The target was a DinB family protein from an Ignavibacteriales bacterium, with the sequence: MKTRFINAYRGNTFFLMNILKDLKDEDMMLSTGESNTIGWILGHITQSRGSLLKRFNKDVEIKEIEKNFERGAIKNRGLKVNLEETLNDFSSRGEMLAKTFEEFTDEDFNKDLGIPMPGGKSDVATVLAFLTWHETFHIGQIDLIKAACGKGGIK

The starting design was an 87-residue minibinder, with the sequence: MSERERLRRLYLKLSNAMDDDFESFDPSNAWEDYKRMVRRFLPPEEAEEFLRLIKELFRRNGIDIEPLSEFINLEDLTRLVIFIINR

Computed backbone of the complex, before any changes:
Amino acid sequence: MKTRFINAYRGNTFFLMNILKDLKDEDMMLSTGESNTIGWILGHITQSRGSLLKRFNKDVEIKEIEKNFERGAIKNRGLKVNLEETLNDFSSRGEMLAKTFEEFTDEDFNKDLGIPMPGGKSDVATVLAFLTWHETFHIGQIDLIKAACGKGGIK
Amino acid sequence: MSERERLRRLYLKLSNAMDDDFESFDPSNAWEDYKRMVRRFLPPEEAEEFLRLIKELFRRNGIDIEPLSEFINLEDLTRLVIFIINR
């Protein structure tokens, strides 16, 4: 159980860093069609890691700009996002999650996380299965936007 | 429009829809979970189109999703979809 989620968050950090390594701050405004910008999506998945860490009672700094990235927030395609700062937060939060899971027992993964979930289970393992999928899907979204805008992609 | 370009557009539509709503579910088989999420967040006709195109693209690359999904989890399947769509 723990190895799966440790690998998911560390692997996603590695993939995203590789996707973004040749982009600049101005590229955070890139989008295609009706998609959110790369910057917004990066902020959104970074905020999600931060929110999860708060649920595990970890001391993580939540920045004021992150209100713009919460689930249900009004999307702002003009919002400027600092690439290096946000990616550093994403990476450090992934390591905090991985270290948290290294300490977990099987019982810790069965505990109720306390997230209101209509019709769904809210135990740690179930929430992590969704959140790791959600994050991975958004990393793919960033990669597709990057490729569509002529900036290359993972090949 | 090519099938690959249609897949990319549906992928992006799905990604946007997931930001507008939150859903949790019991993990099961990777492909069954993937289908459930797609069907949750795309209109029915587009969900079935996306799933059909994904299976066809995988088969053209020598991969049968259903047997594979017994050996990988949902995030691994999602990474593979990204790789094949963007290849």

The site centred on a target helix that presented F130, W133, F137 and L144 among polar residues such as H138, Q141 and D143, with R71, I115 and M117 on neighbouring loops. The binder met it with helices 1, 2 and 5 and the loop after helix 1. All structures and outcomes described here reflect a computational prediction of the interface rather than a laboratory measurement. Each candidate was made by mutating the best binder so far, called the parent.

The first candidate combined S to A at position 15 with F to P at position 22. In helix 1, S15 had rested against target F137 and Q141, while the loop residue F22 had lain among target R71, I115, M117 and F130. The variant was predicted to bind less strongly than the parent. It could not be placed reliably on the target, so no contacts were available to explain the loss.

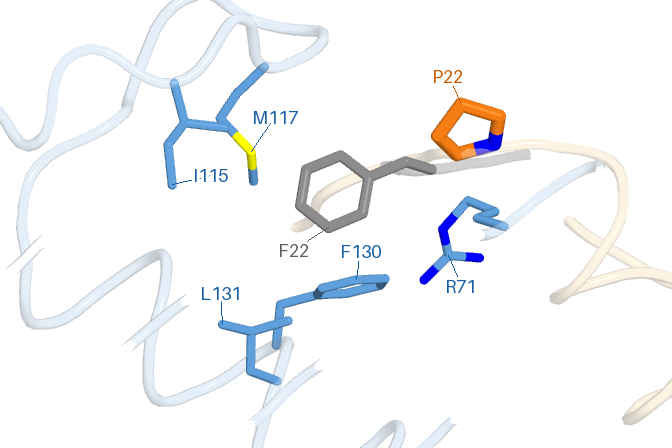
F to P at binder position 22, with the old side chain in gray, the new one in orange, and target R71, I115, M117 and F130 in blue. The close-ups each come from a single predicted structure, whose polar contacts are dashed; some don't hold up in repeat predictions, and the text doesn't count them.

F to P at position 22 was next paired with P to G at position 27, a loop residue that had touched target T126 and A129. In the prediction, this candidate bound worse. Its placement was also uncertain. Moving a proline and adding a flexible glycine may have altered the loop's preferred shape.

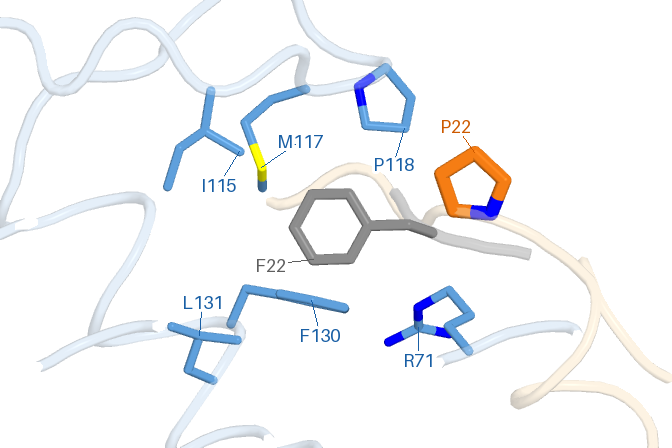
F to P at binder position 22, beside target R71, I115, M117, P118 and F130.

Another candidate carried Y to F at position 11 and N to R at position 86. Y11 had lain across target F137, G140, Q141 and L144, hydrogen bonding to the F137 backbone, while N86 in helix 5 had bonded to target D143 and touched L144. Once these mutations were introduced, the modelled interaction weakened. No dependable binding geometry emerged. Losing the tyrosine hydroxyl may have mattered in this parent, but its effect was not isolated.

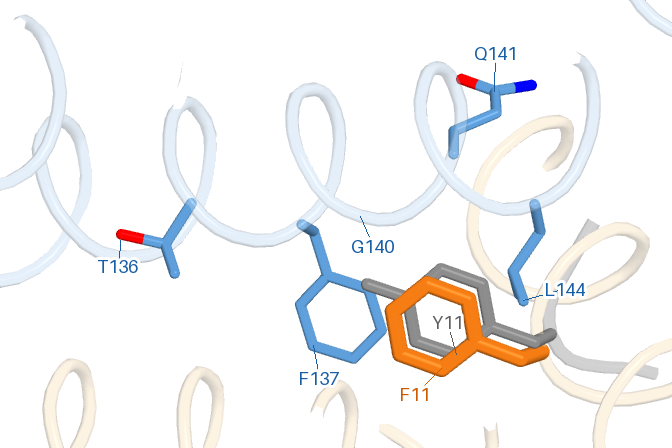
Y to F at binder position 11, beside target F137, G140, Q141 and L144.

Y to K at position 11 was tried with Y to W at position 34, a helix 2 residue that, like Y11, had contacted target F137. This candidate likely ranked below the parent in predicted binding. Its position on the target was unresolved. Lysine would plausibly cover this patch less well than an aromatic ring, although the bulkier tryptophan could also have been responsible.

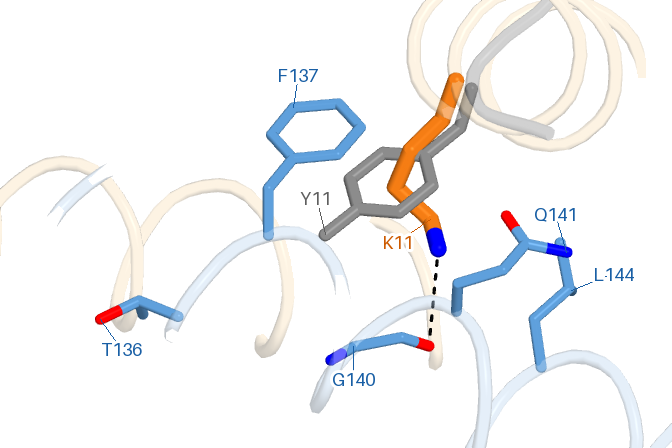
Y to K at binder position 11, beside target F137, G140, Q141 and L144.

The next pair was N to D at position 16 and F to Y at position 41. N16 had hydrogen bonded to target Q141, whereas F41 in helix 2 had made no lasting contact. The change seemed to help predicted binding, and the candidate became the parent. D16 kept the bond, Y41 met target F130 and W133, and the binder backbone at D19 and D20 bonded to target R71, although binder F25 lost contact with target F130. Added aromatic packing and a better anchored loop may have contributed.

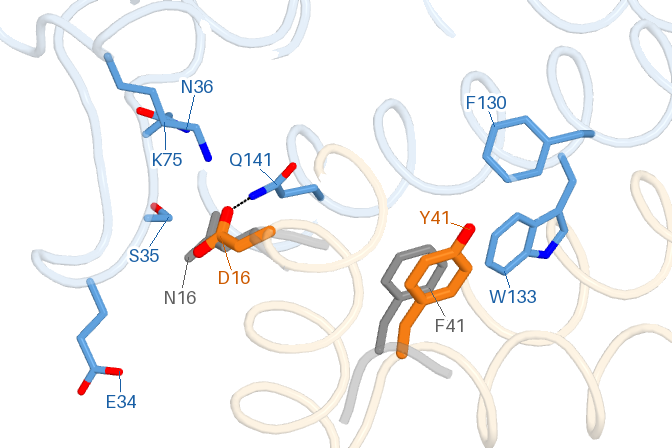
N to D at binder position 16 and F to Y at position 41, with target S35, N36, F130, W133 and Q141.

S to G at position 15 was then combined with M to V at position 18. S15 had touched target Q141, and M18, just beyond helix 1, had packed against target W133, H134 and F137. The variant showed greatly improved binding in the prediction, and both mutations were carried forward. G15 only grazed the target, and V18 retained target W133 and H134. Binder D16 reached target S35 and N36, while binder D19 lost its bonds to target H44 and R71. Smaller side chains perhaps let this segment seat more closely, though neither mutation could be credited alone.

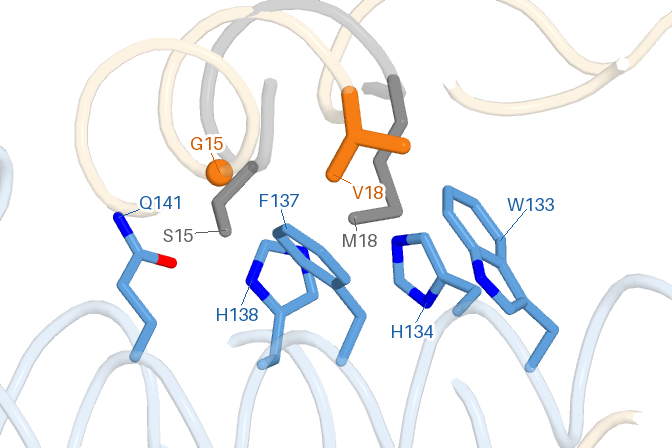
M to V at binder position 18 and S to G at position 15, with target W133, H134, F137, H138 and Q141.

The following candidate introduced L to M at position 14, which had contacted target F137, and M to L at position 37, which had contacted target F130 and W133 from helix 2. It was predicted to bind more strongly than the parent, which it replaced. Both residues kept their partners, while binder V18 gained target F137, binder D19 recovered target H44, and binder D16 lost its recent contacts. The gain may have reflected a subtler fit of hydrophobic shapes.

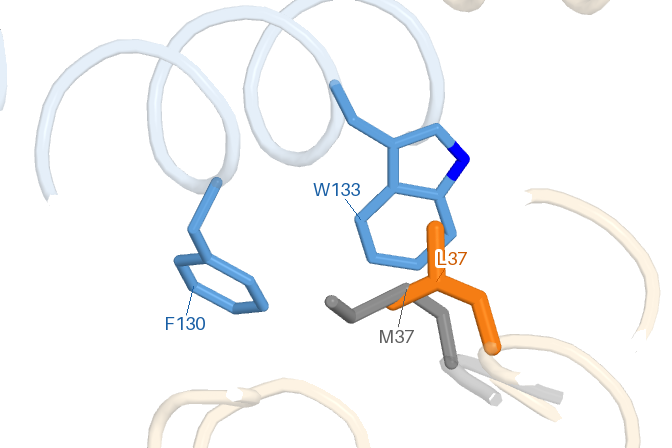
M to L at binder position 37, beside target F130 and W133.

Y to F at position 11 was then paired with V to I at position 18. Y11 had still bonded to the target F137 backbone, and V18 had touched target W133 and F137. This variant was computed to bind worse and was set aside. F11 preserved the ring contacts without the hydrogen bond. I18 additionally reached target H134 and H138, but binder D19 and D20 lost bonds to target H134 and R71, respectively. The larger side chain may have disturbed the loop's polar contacts.

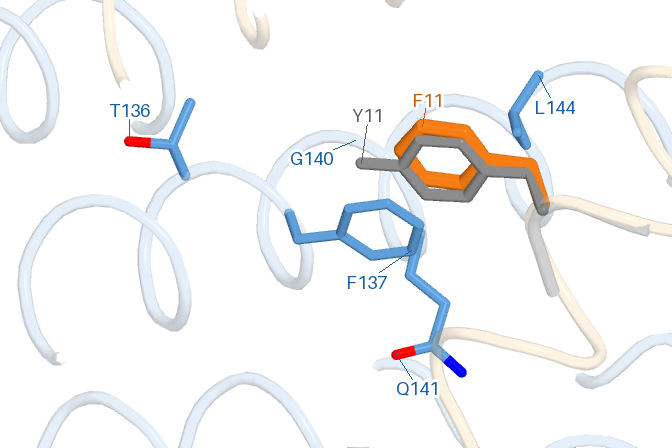
Y to F at binder position 11, with target T136, F137, G140, Q141 and L144.

Next came E to V at position 23 and I to V at position 82. E23 in the loop had leaned on target F130, and I82 in helix 5 on target F15, G140 and D143. With these mutations in place, the predicted interaction strengthened, and both were retained. V23 stayed against target F130, while V82 exchanged target F15 for L144. Valine plausibly suited the phenyl ring of target F130 better than a charged glutamate, and a shorter residue at position 82 may have eased helix packing.

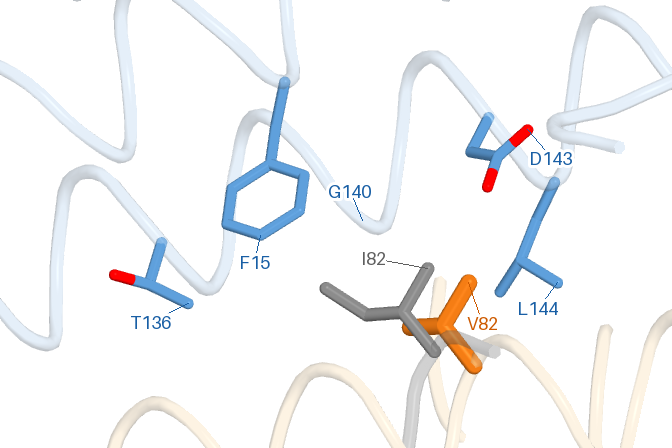
I to V at binder position 82, beside target F15, G140, D143 and L144.

In this new parent, Y to F at position 11 was combined with S to L at position 24. The old residues had hydrogen bonded to the target backbone at F137 and P118, respectively. The candidate likely ranked alongside the parent in predicted binding and was not adopted. Both bonds disappeared, but F11 kept its packing and L24 touched target P118. This suggested that the ring could suffice at position 11 in this background.

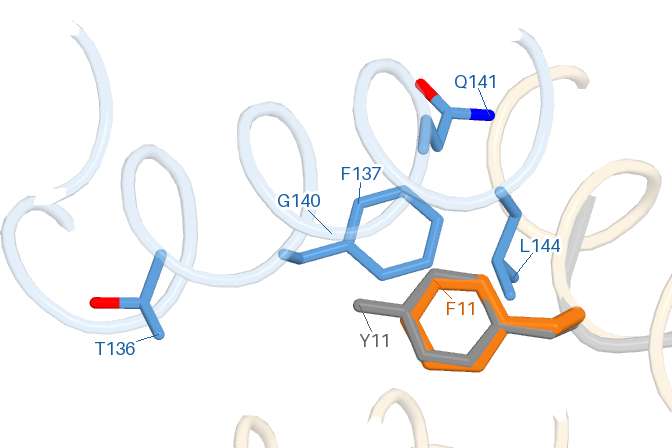
Y to F at binder position 11, near target F137, G140, Q141 and L144.

A further candidate carried L to V at position 37 and R to Y at position 79. L37 had touched target W133, while R79 in helix 5 had bonded to target N12 and lain against F15 and T136. The change seemed to make little difference to predicted binding, and the parent stood. V37 and Y79 preserved these contacts, and Y79 added target I139. Tyrosine apparently supplied the same mixture of packing surface and hydrogen bonding as arginine.

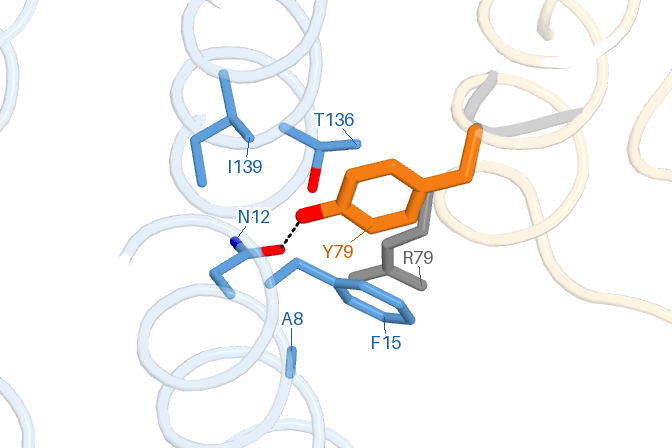
R to Y at binder position 79, beside target N12, F15, T136 and I139.

Y to F at position 11 was also tested with S to D at position 24, again replacing the residues bonded to target F137 and P118. The variant showed essentially unchanged binding in the prediction and was not carried forward. F11 packed as before, and D24 bonded to the backbone of target G119 instead. Position 24 thus appeared to accept quite different chemistries.

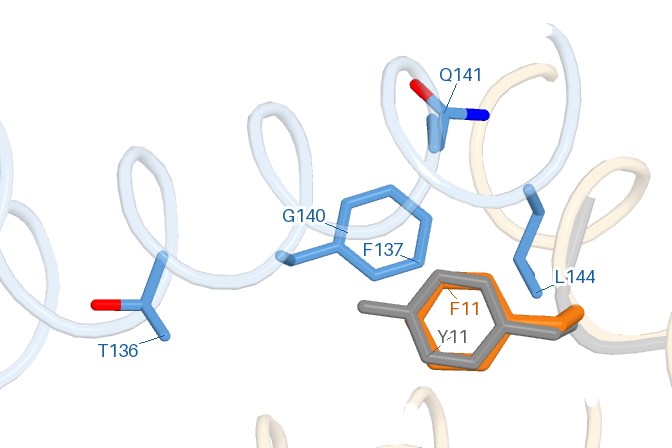
Y to F at binder position 11, shown with target F137, G140, Q141 and L144.

D to Q at position 19 was combined with T to P at position 78. D19 had hydrogen bonded to target H44 and H134 and, through its backbone, to R71. T78 in helix 5 had bonded to target W133 and touched T136. The variant was expected to bind less strongly than the parent, which was kept. Q19 touched only target W40, and P78 lay against target W133, T136 and F137 without a hydrogen bond. The lost bonds were a likely cause, and proline may also have strained the helix.

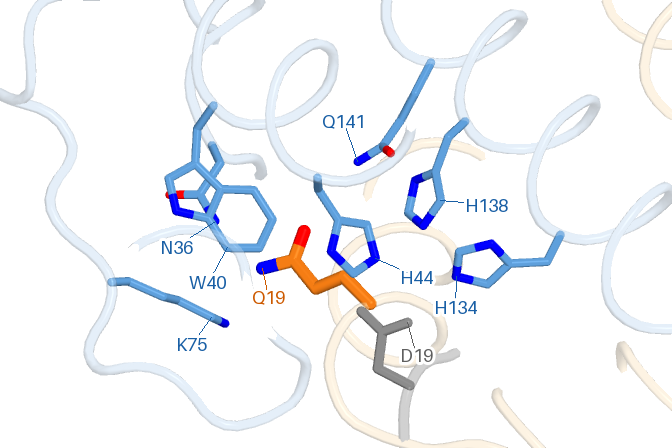
D to Q at binder position 19, beside target W40, H44, H134 and H138.

Another pair was M to V at position 14 and V to H at position 82. M14 had spanned target W133 and F137, and V82 had contacted target G140, D143 and L144. Predicted binding was worse, so the parent remained. V14 no longer reached target W133, and H82 gained a hydrogen bond to target D143 but lost L144. The new bond apparently did not offset the reduced hydrophobic packing.

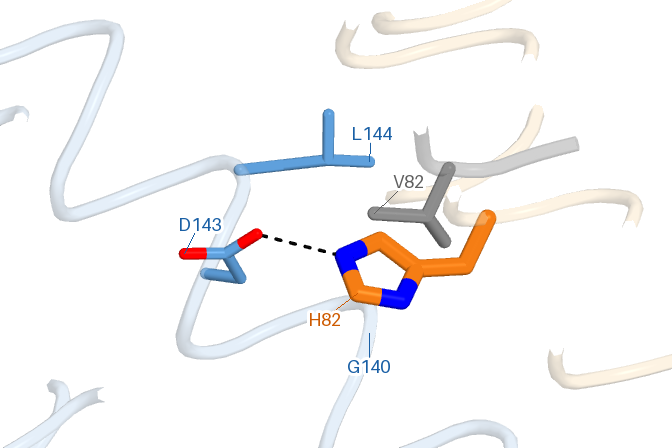
V to H at binder position 82, beside target G140, D143 and L144.

F to P at position 22 was then joined by N to R at position 86. F22 had sat among target R71, I115, M117 and F130, whereas N86 had only brushed target D143, L144 and A147. Once both were introduced, the modelled interaction persisted at about the same strength, and the parent was retained. P22 kept all its partners except target I115. R86 formed a salt bridge with target D143 and bonded to the target backbone at G152 and I154, but approached the like charge of target K155. Gains and losses may have cancelled, or this parent may have been more tolerant than the starting design.

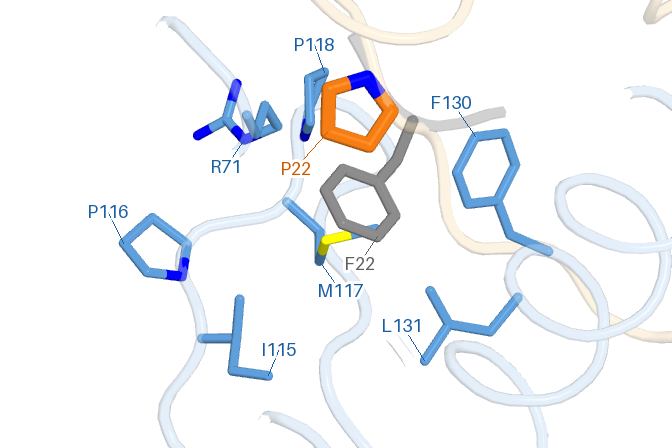
F to P at binder position 22, with target R71, I115, M117 and F130.

The best design overall was therefore the candidate that acquired valine at positions 23 and 82, with the sequence: MSERERLRRLYLKMGDAVDDDFVSFDPSNAWEDYKRLVRRYLPPEEAEEFLRLIKELFRRNGIDIEPLSEFINLEDLTRLVVFIINR

It differed from the start by M14, G15, D16, V18, V23, L37, Y41 and V82. It was predicted to bind far better than the starting design, with a confidently modelled interface.

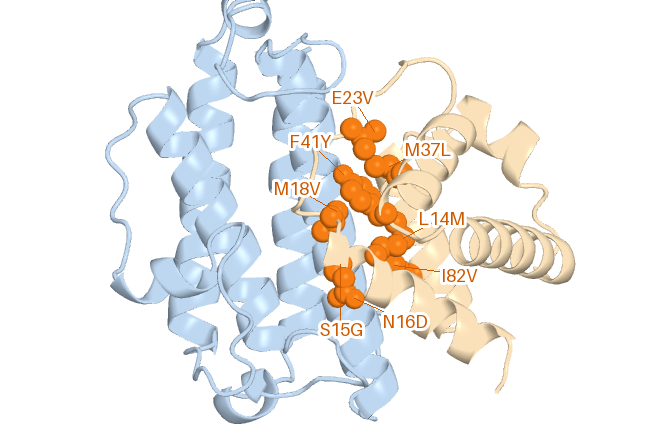
The whole final complex, with the target in pale blue, the binder in pale orange, and side chains that differ from the start as orange spheres.

Taken together, the predictions favoured hydrophobic cover of target F130, W133 and F137, supplied by binder M14, V18, F22, V23, L37 and Y41, together with an aromatic ring at position 11. They favoured small residues where the binder approached the target helix, as at positions 15, 18 and 82, and the largest gain came with G15 and V18 together. Around this core, they favoured keeping the hydrogen bonds from binder D19 to target H44 and H134 and from binder T78 to target W133. Positions 24 and 79 accepted alternatives, while F11, P22 and R86 were tolerated only in the most improved parent. Because mutations came in pairs, the cautions were provisional, but the predictions argued against lysine at position 11, valine at 14, bulkier residues at 18 or 82, glutamine at 19 and proline at 78.